A phenylalanine on a strand of the target, a ChrR-like cupin domain-containing protein from Sphingomonadaceae, offers its ring to the first helix of a 63-residue minibinder. All structures and binding effects described here come from computation, not experiment.

Target sequence: MKHKDIFARDIEWIAGDEGVRFAQFLLDPNDAEESPAVILAKFEPGEEIHPHTHACNYLEYIVQGSQKVGKINFEAGDVRWAAAGTGYGPIKIGLEGCTVLIVFETASKSAPILLGKARGLAAAAQ

Starting binder: SRFFEIHKMASAALVEKAYLDRGKSPAEAKAAAERMKRKTDDEERKIQALYDSGELDTEEVEQ

Predicted complex (target, then binder):
Amino acid sequence: MKHKDIFARDIEWIAGDEGVRFAQFLLDPNDAEESPAVILAKFEPGEEIHPHTHACNYLEYIVQGSQKVGKINFEAGDVRWAAAGTGYGPIKIGLEGCTVLIVFETASKSAPILLGKARGLAAAAQ
Amino acid sequence: SRFFEIHKMASAALVEKAYLDRGKSPAEAKAAAERMKRKTDDEERKIQALYDSGELDTEEVEQ
């Protein structure tokens, strides 16, 4: 396969908990585990994402809406780059919601890893 | 919120789909998804250990 076109109306959204949905794409499906992975995520207004990290480098591009990380506001067009193991958050989603495109260096290292107090709370819930 | 758990499961499912799309058997595709889940858990353990030892810092966690 030389190319694949995915139109917005045809995206298969994976619904998370209320307030988030996302789609995932592999840059190289022939090397699925080590391929860079692209995630398009849509967050509802007022959602909060717990502090977390990832095991690979990644970049977030704000497609629409806004979010606040610590005291820093991000709006459509803004970019955040992070090295593997860099923790950040909580992320507070703006009143208009936020759509982000996230590029992870390696699919097998892309899953979020909860940090600190959020990790303890998640473990207790199980 | 279970978004992080759903992301982990979706990543494994994406690997499974990639294997099926390459013509691998359902058993091979499922095994690949399980290996992906184990690798993800291993990476989480390594990162948590680095935080516990103080070798990694959180730069933007709200104070």

That phenylalanine is target F22, covered by binder F3, I6 and A10. The binder's second helix runs along the loop containing target I113, and its tail reaches target P51 and G87. Substitutions are always in the binder, and each step is compared with the parent, the best design so far.

## Step 1: V61H

V61H is predicted to be neutral and is not kept. The tail valine rests against target P51, whereas histidine meets target V69, I72 and Y88, apparently an even trade.

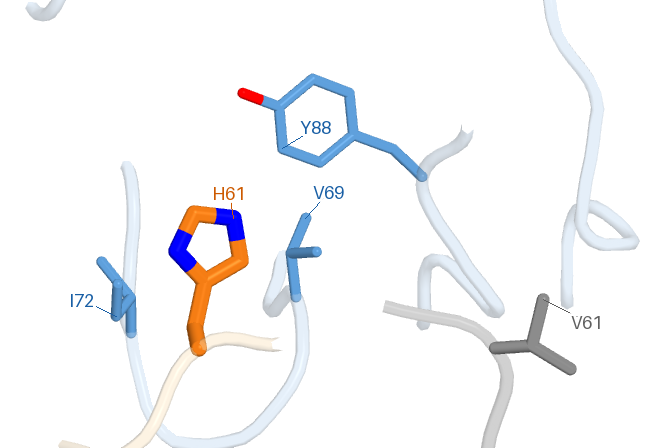
V61H near target V69, I72 and Y88, with the parent overlaid on the new pose (old side chain gray, new orange, target residues blue). Throughout, dashed lines are the polar contacts of just the one model drawn; the text counts only contacts that most of the models share.

## Step 2: S1K

S1K leaves predicted affinity about the same, so the parent stays. The N-terminal serine has no stable partner. Lysine only grazes target D17, while binder R2 loses its contact there.

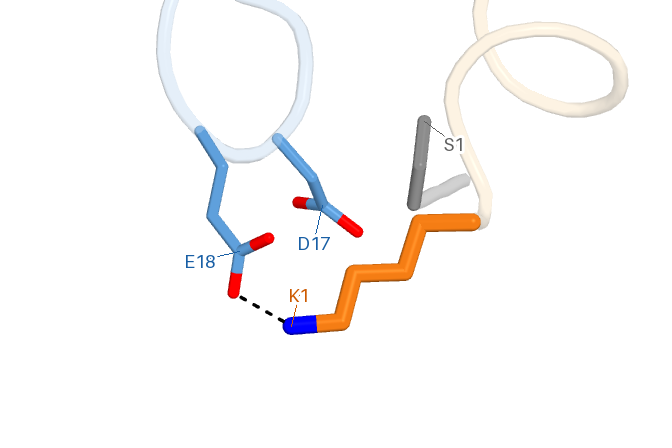
S1K beside target D17 and E18.

## Step 3: R2N

R2N brings no predicted change and is set aside. Arginine and asparagine both lie against target D17, suggesting that this first-helix position does not need a positive charge.

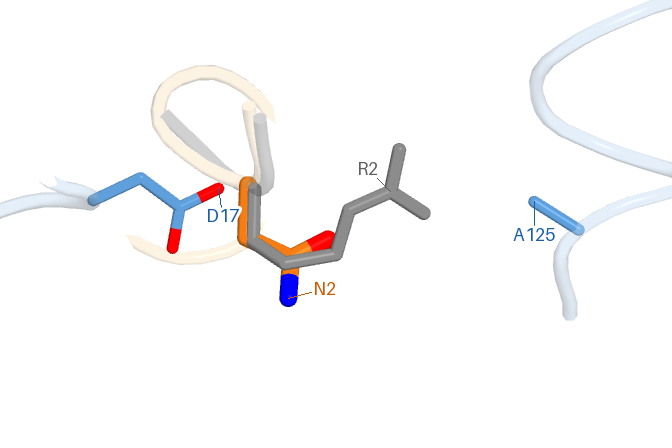
R2N with target D17 and A125.

## Step 4: R2Q+V61L

Together, R2Q+V61L are predicted to be neutral, and neither is kept. Glutamine preserves the contact with target D17. Leucine retains target P51 and also reaches target G87, Y88 and L115, without evident benefit from the wider coverage.

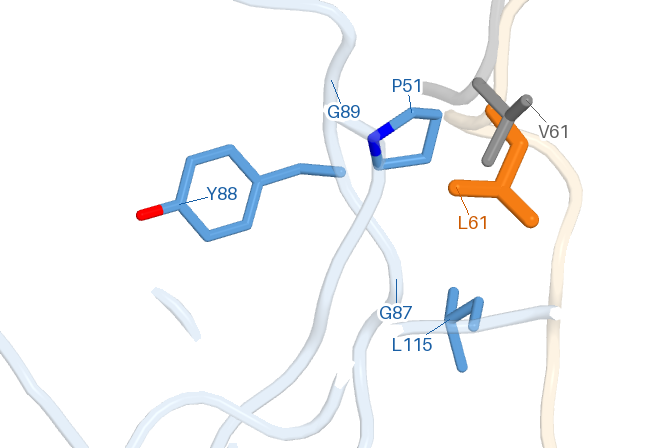
V61L among target P51, G87, Y88 and L115.

## Step 5: V15N+E62D

V15N+E62D gives a predicted loss and is dropped. In the parent, first-helix V15 sits against target A32 and tail E62 brushes target G89. The variant cannot be placed reliably, so its contacts are unknown, though making a nonpolar contact polar may contribute.

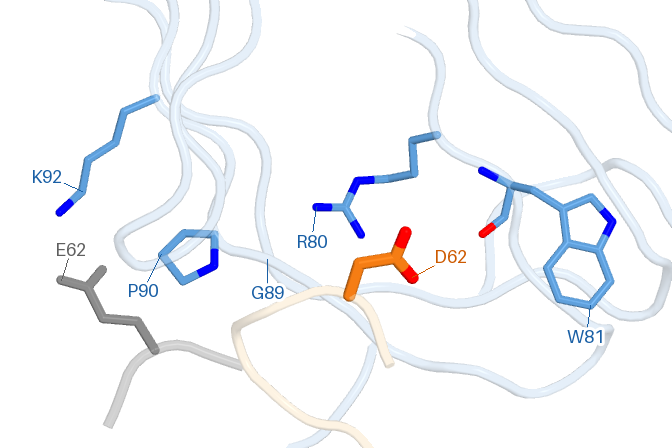
E62D overlaid on the parent's pose, near target G89, P90 and K92.

## Step 6: F4L+H7L

Predicted affinity holds steady with F4L+H7L, and the parent stays. In the first helix, F4 contacts target I49, H52, P112 and L114, of which the smaller leucine keeps only P112. Position 7 gives up target A111 and a hydrogen bond to target Q24 but gains target F22. The effects may be small or may cancel.

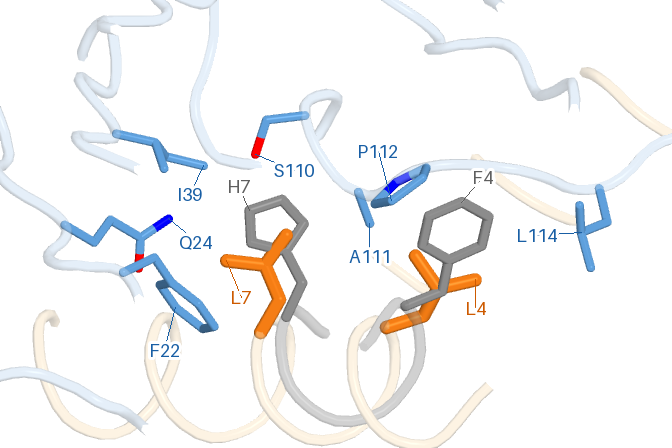
F4L+H7L with target F22, Q24, I39, P112 and L114.

## Step 7: F3L+T40N

F3L+T40N is predicted to be neutral and is not adopted. Leucine covers target V20 and F22 as phenylalanine does. On the second helix, threonine skims target S108 and A111, while asparagine settles against the latter.

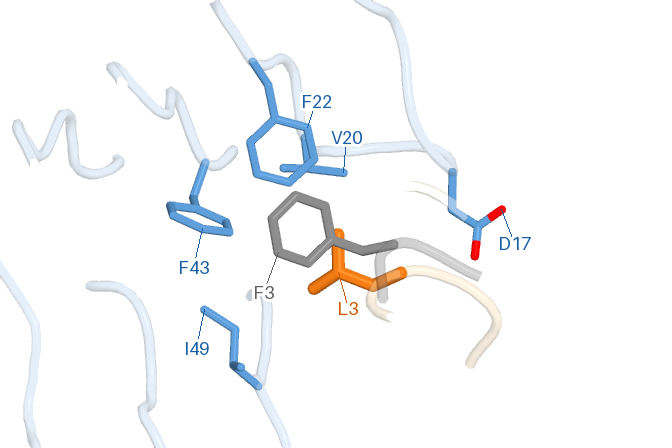
F3L near target V20, F22 and F43.

## Step 8: H7L+E60N

H7L+E60N produces a large predicted gain and becomes the parent. Position 7 again trades its hydrogen bond to target Q24 for contact with target F22. In the tail, E60 only grazes target G87 and G89, whereas N60 lies against target Y88 and forms a main-chain hydrogen bond with target G89. Binder F3 also gains target F43, and binder Y51 bonds to the backbone of target G116.

Removing a charge may let the tail lie closer to the target's loop, but neither substitution is tested alone.

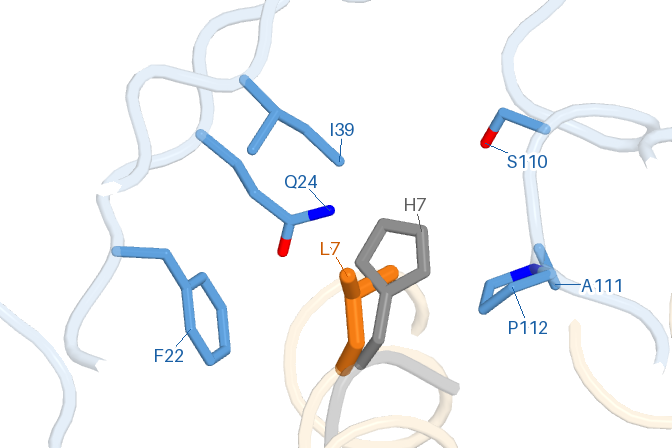
H7L among target F22, Q24, I39 and P112.

## Step 9: V61Q

Predicted affinity decreases sharply with V61Q, so valine stays. In this parent it nestles against target P51, G87 and Y88, while glutamine merely brushes G87. Binder Y51 and D57 also lose hydrogen bonds to the target's backbone, suggesting that a flexible polar side chain unsettles the newly seated tail.

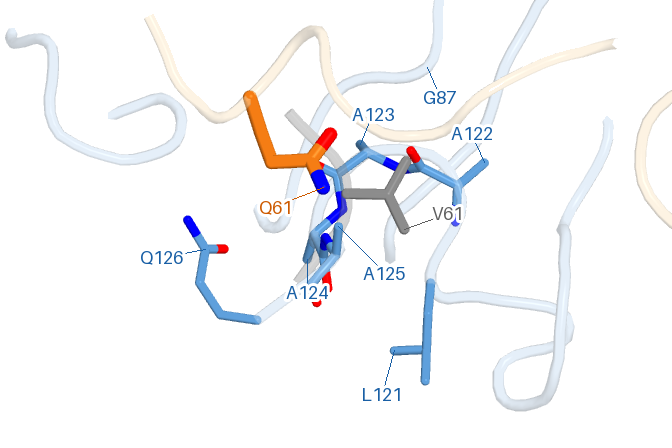
V61Q near target G87 and L121 to Q126, with the parent overlaid on the new pose.

## Step 10: L14A

L14A is predicted to be deleterious and is discarded. This first-helix leucine spans target Q24, F25 and L26, a stretch of strand that alanine seems too short to cover. Binder S11 also loses a backbone hydrogen bond with target Q24, and binder L7 leaves target I39.

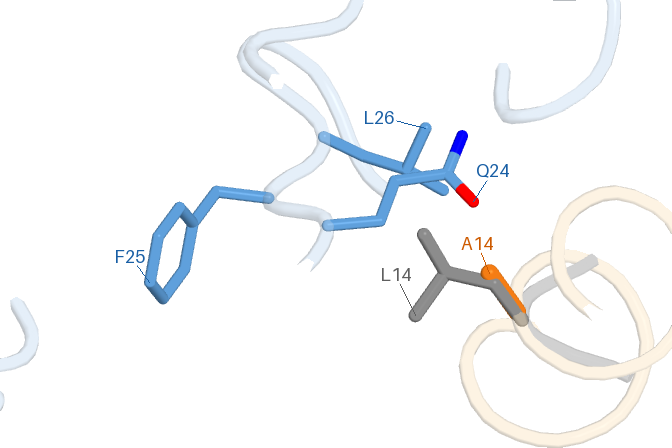
L14A over target Q24, F25 and L26.

## Step 11: E5H+Y19R

A large predicted loss rules out E5H+Y19R. Position 5 gives up a faint contact with target Q126. Y19 both leans on and hydrogen-bonds to target E33, while arginine forms a salt bridge instead. Binder L7, L14 and V15 all lose contacts, so the first helix may fit less well despite the charge pairing.

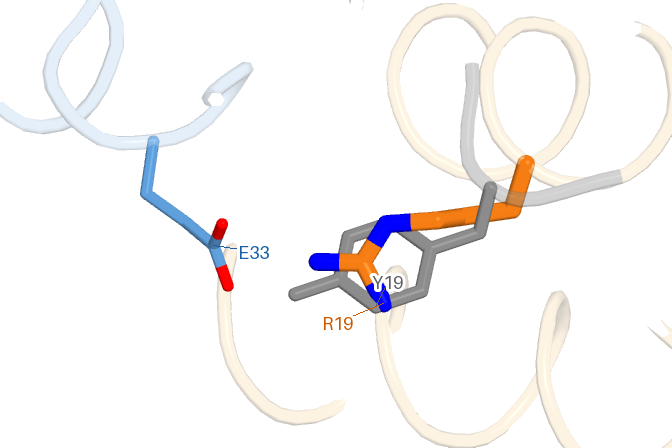
Y19R beside target E33.

## Step 12: R2K

R2K makes no appreciable predicted difference, and arginine stays. Both side chains only skim target D17, with lysine also brushing target G16, which fits a tolerant edge position.

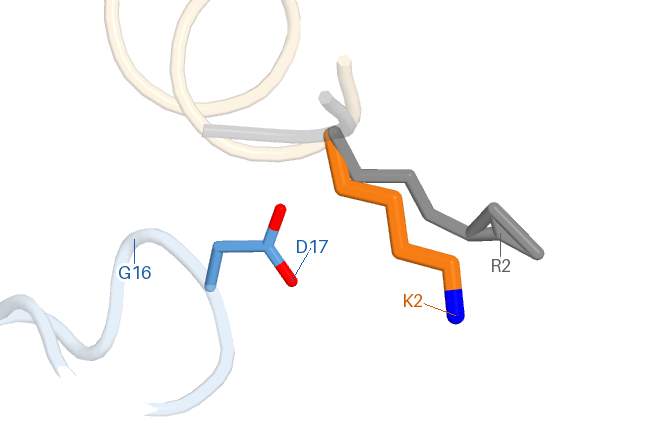
R2K near target G16 and D17.

## Step 13: S1T+V61Q

S1T+V61Q is predicted to be strongly deleterious and is dropped. Threonine firms up a light contact with target H50, but glutamine replaces valine's close fit with glancing contacts. Binder N60 loses its bond to target G89, as does binder Y51 to target G116. Step 9 suggests that V61Q is enough to explain the loss.

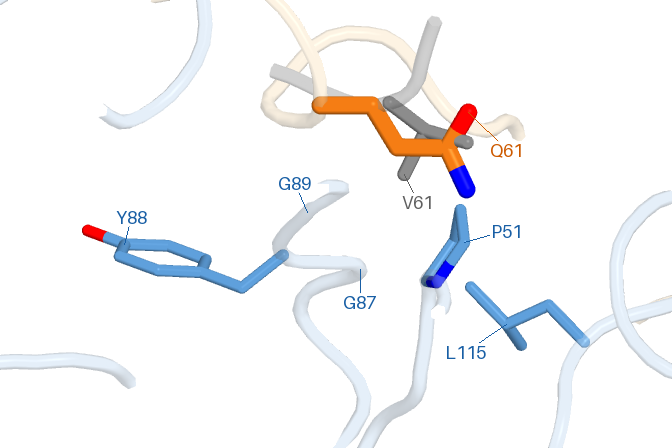
V61Q among target P51, G87, Y88 and G89.

## Step 14: L14I

With L14I, predicted affinity decreases, so leucine remains. Isoleucine keeps target Q24 and L26 but misses target F25, and binder S11 again loses its backbone hydrogen bond. Alongside L14A, this implies that shape matters here as well as size.

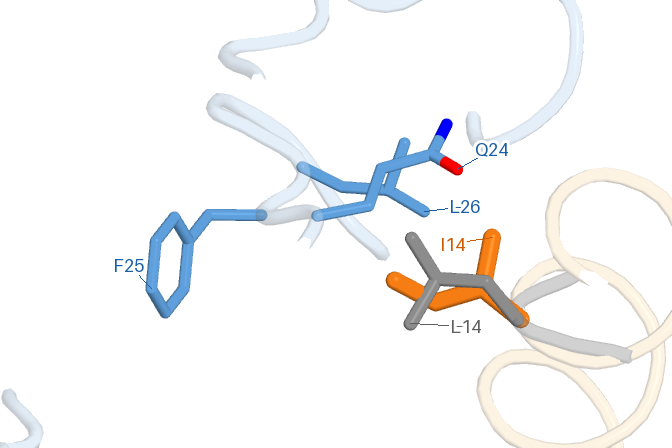
L14I against target Q24, F25 and L26.

## Step 15: Q48L

Q48L is predicted to be beneficial and is carried forward. This second-helix glutamine hydrogen-bonds to target R119 and the backbone of target L114. Leucine gives up those bonds but still lies against target I113 and R119. A nonpolar side chain may suit that surface better, since hydrogen bonds do not always repay the cost of removing water from an amide.

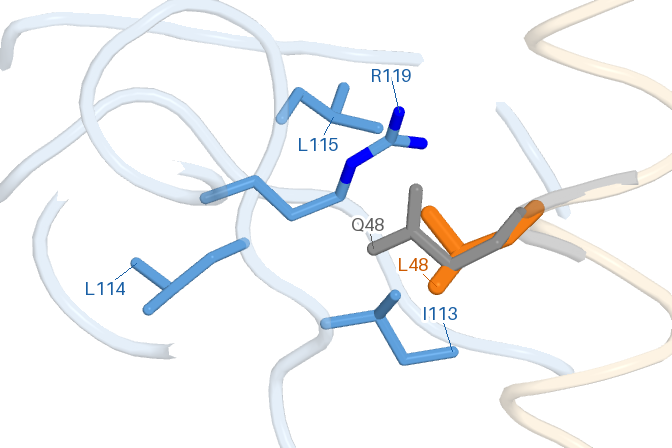
Q48L with target I113, L114 and R119.

## Step 16: F3M+M36I

F3M+M36I brings a predicted loss and is not kept. F3 contacts target G16, V20, F22 and F43, of which methionine retains only V20. On the second helix, isoleucine keeps target E33 and S108 but loses target A107. Either reduction in coverage could be responsible.

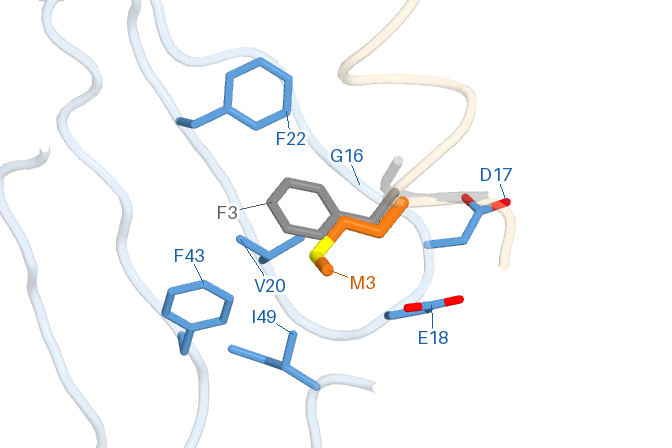
F3M near target G16, V20, F22 and F43.

## Step 17: D52F

The predicted effect of D52F is neutral, leaving the parent unchanged. The second-helix aspartate forms a salt bridge with target R119, which phenylalanine hardly reaches. Binder E44 takes over the bridge, perhaps compensating.

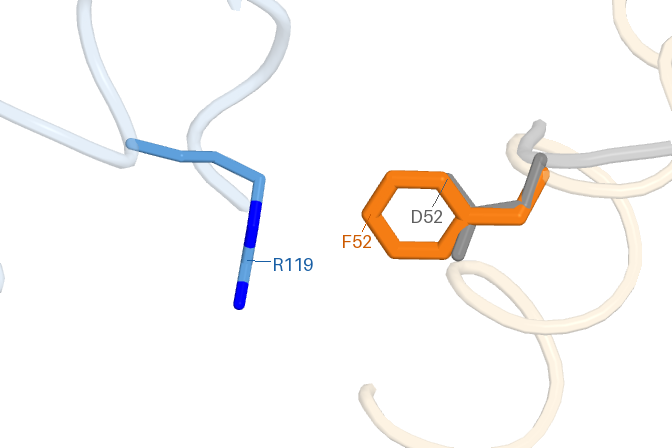
D52F beside target R119.

## Step 18: A18E+D57H

Predicted affinity decreases steeply with A18E+D57H, and both are discarded. Position 18 still meets target P29, but histidine loses the tail aspartate's contact with target T86 and its main-chain bond to target G87. Binder S11 and Y19 also lose hydrogen bonds, so the cause may lie in the tail, the first helix or both.

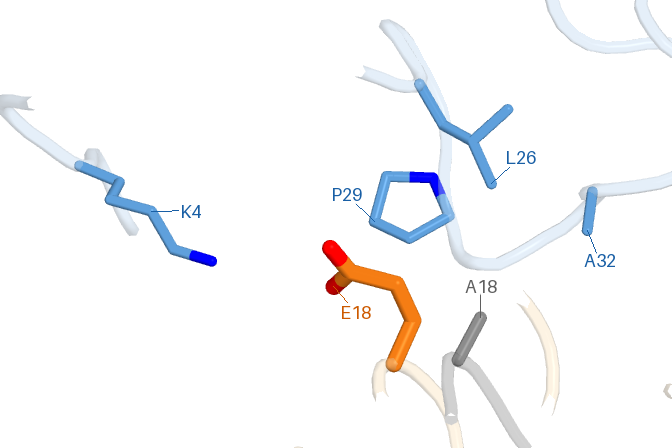
A18E among target K4, L26, P29 and A32.

## Step 19: L7H+E44R

Predicted affinity increases with L7H+E44R, which becomes the parent. Histidine keeps target F22 and P112 and adds target A111, while arginine lies against target I113 as glutamate does. Binder F4 gains target A111 and I113, and binder T40 bonds to the backbone of target S108, but binder F3 leaves target G16, F22 and F43. These mixed changes do not clearly explain the gain or assign it to either substitution.

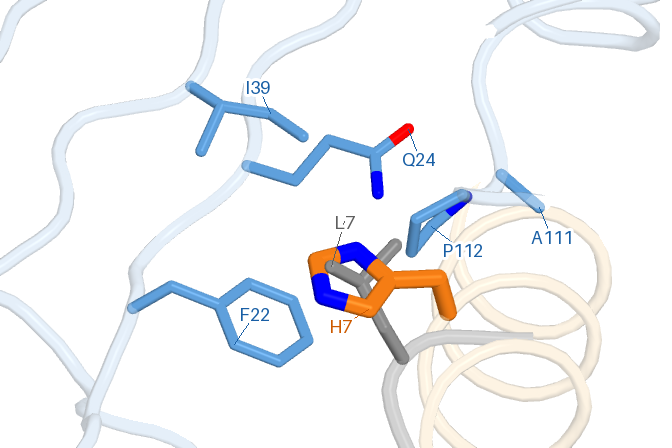
L7H with target F22, A111 and P112.

## The best design

The best design carries E44R+Q48L+E60N, with histidine restored at position 7. Its predicted affinity is far above that of the start, and its interface is modelled with confidence.

Final binder: SRFFEIHKMASAALVEKAYLDRGKSPAEAKAAAERMKRKTDDERRKILALYDSGELDTENVEQ

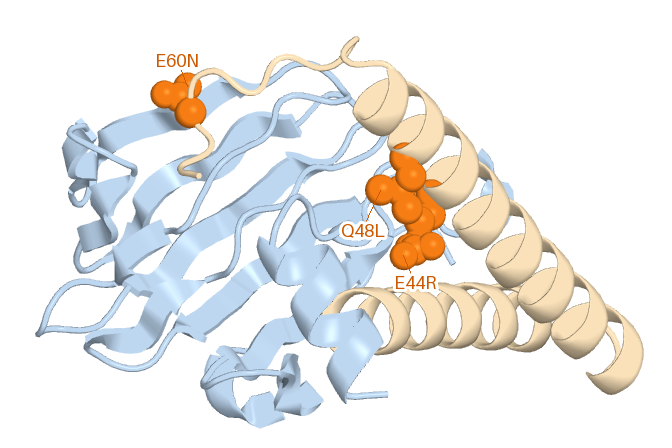
The final complex, with the target pale blue, the binder pale orange and side chains that differ from the start as orange spheres.

## What this target wants

Along the binder's first helix, the predictions favor nonpolar coverage: phenylalanine or possibly leucine at 3, I6 and A10 over target F22, and leucine rather than alanine or isoleucine at 14. V15, A18 and Y19 seem worth keeping, although they are changed only in paired substitutions. Position 7 accommodates histidine or leucine, and position 2 accepts varied polar side chains.

On the second helix, the predictions favor leucine over glutamine at 48, against target I113 and R119. Arginine fits at 44, while the salt bridge from binder D52 appears replaceable.

In the tail, they favor main-chain pairing with target G87 and G89, seen with binder D57 and N60, alongside a compact nonpolar valine at 61. Glutamine at 61 is the clearest thing to avoid. More generally, an added salt bridge or hydrogen bond promises no predicted gain when the close fit around it is lost.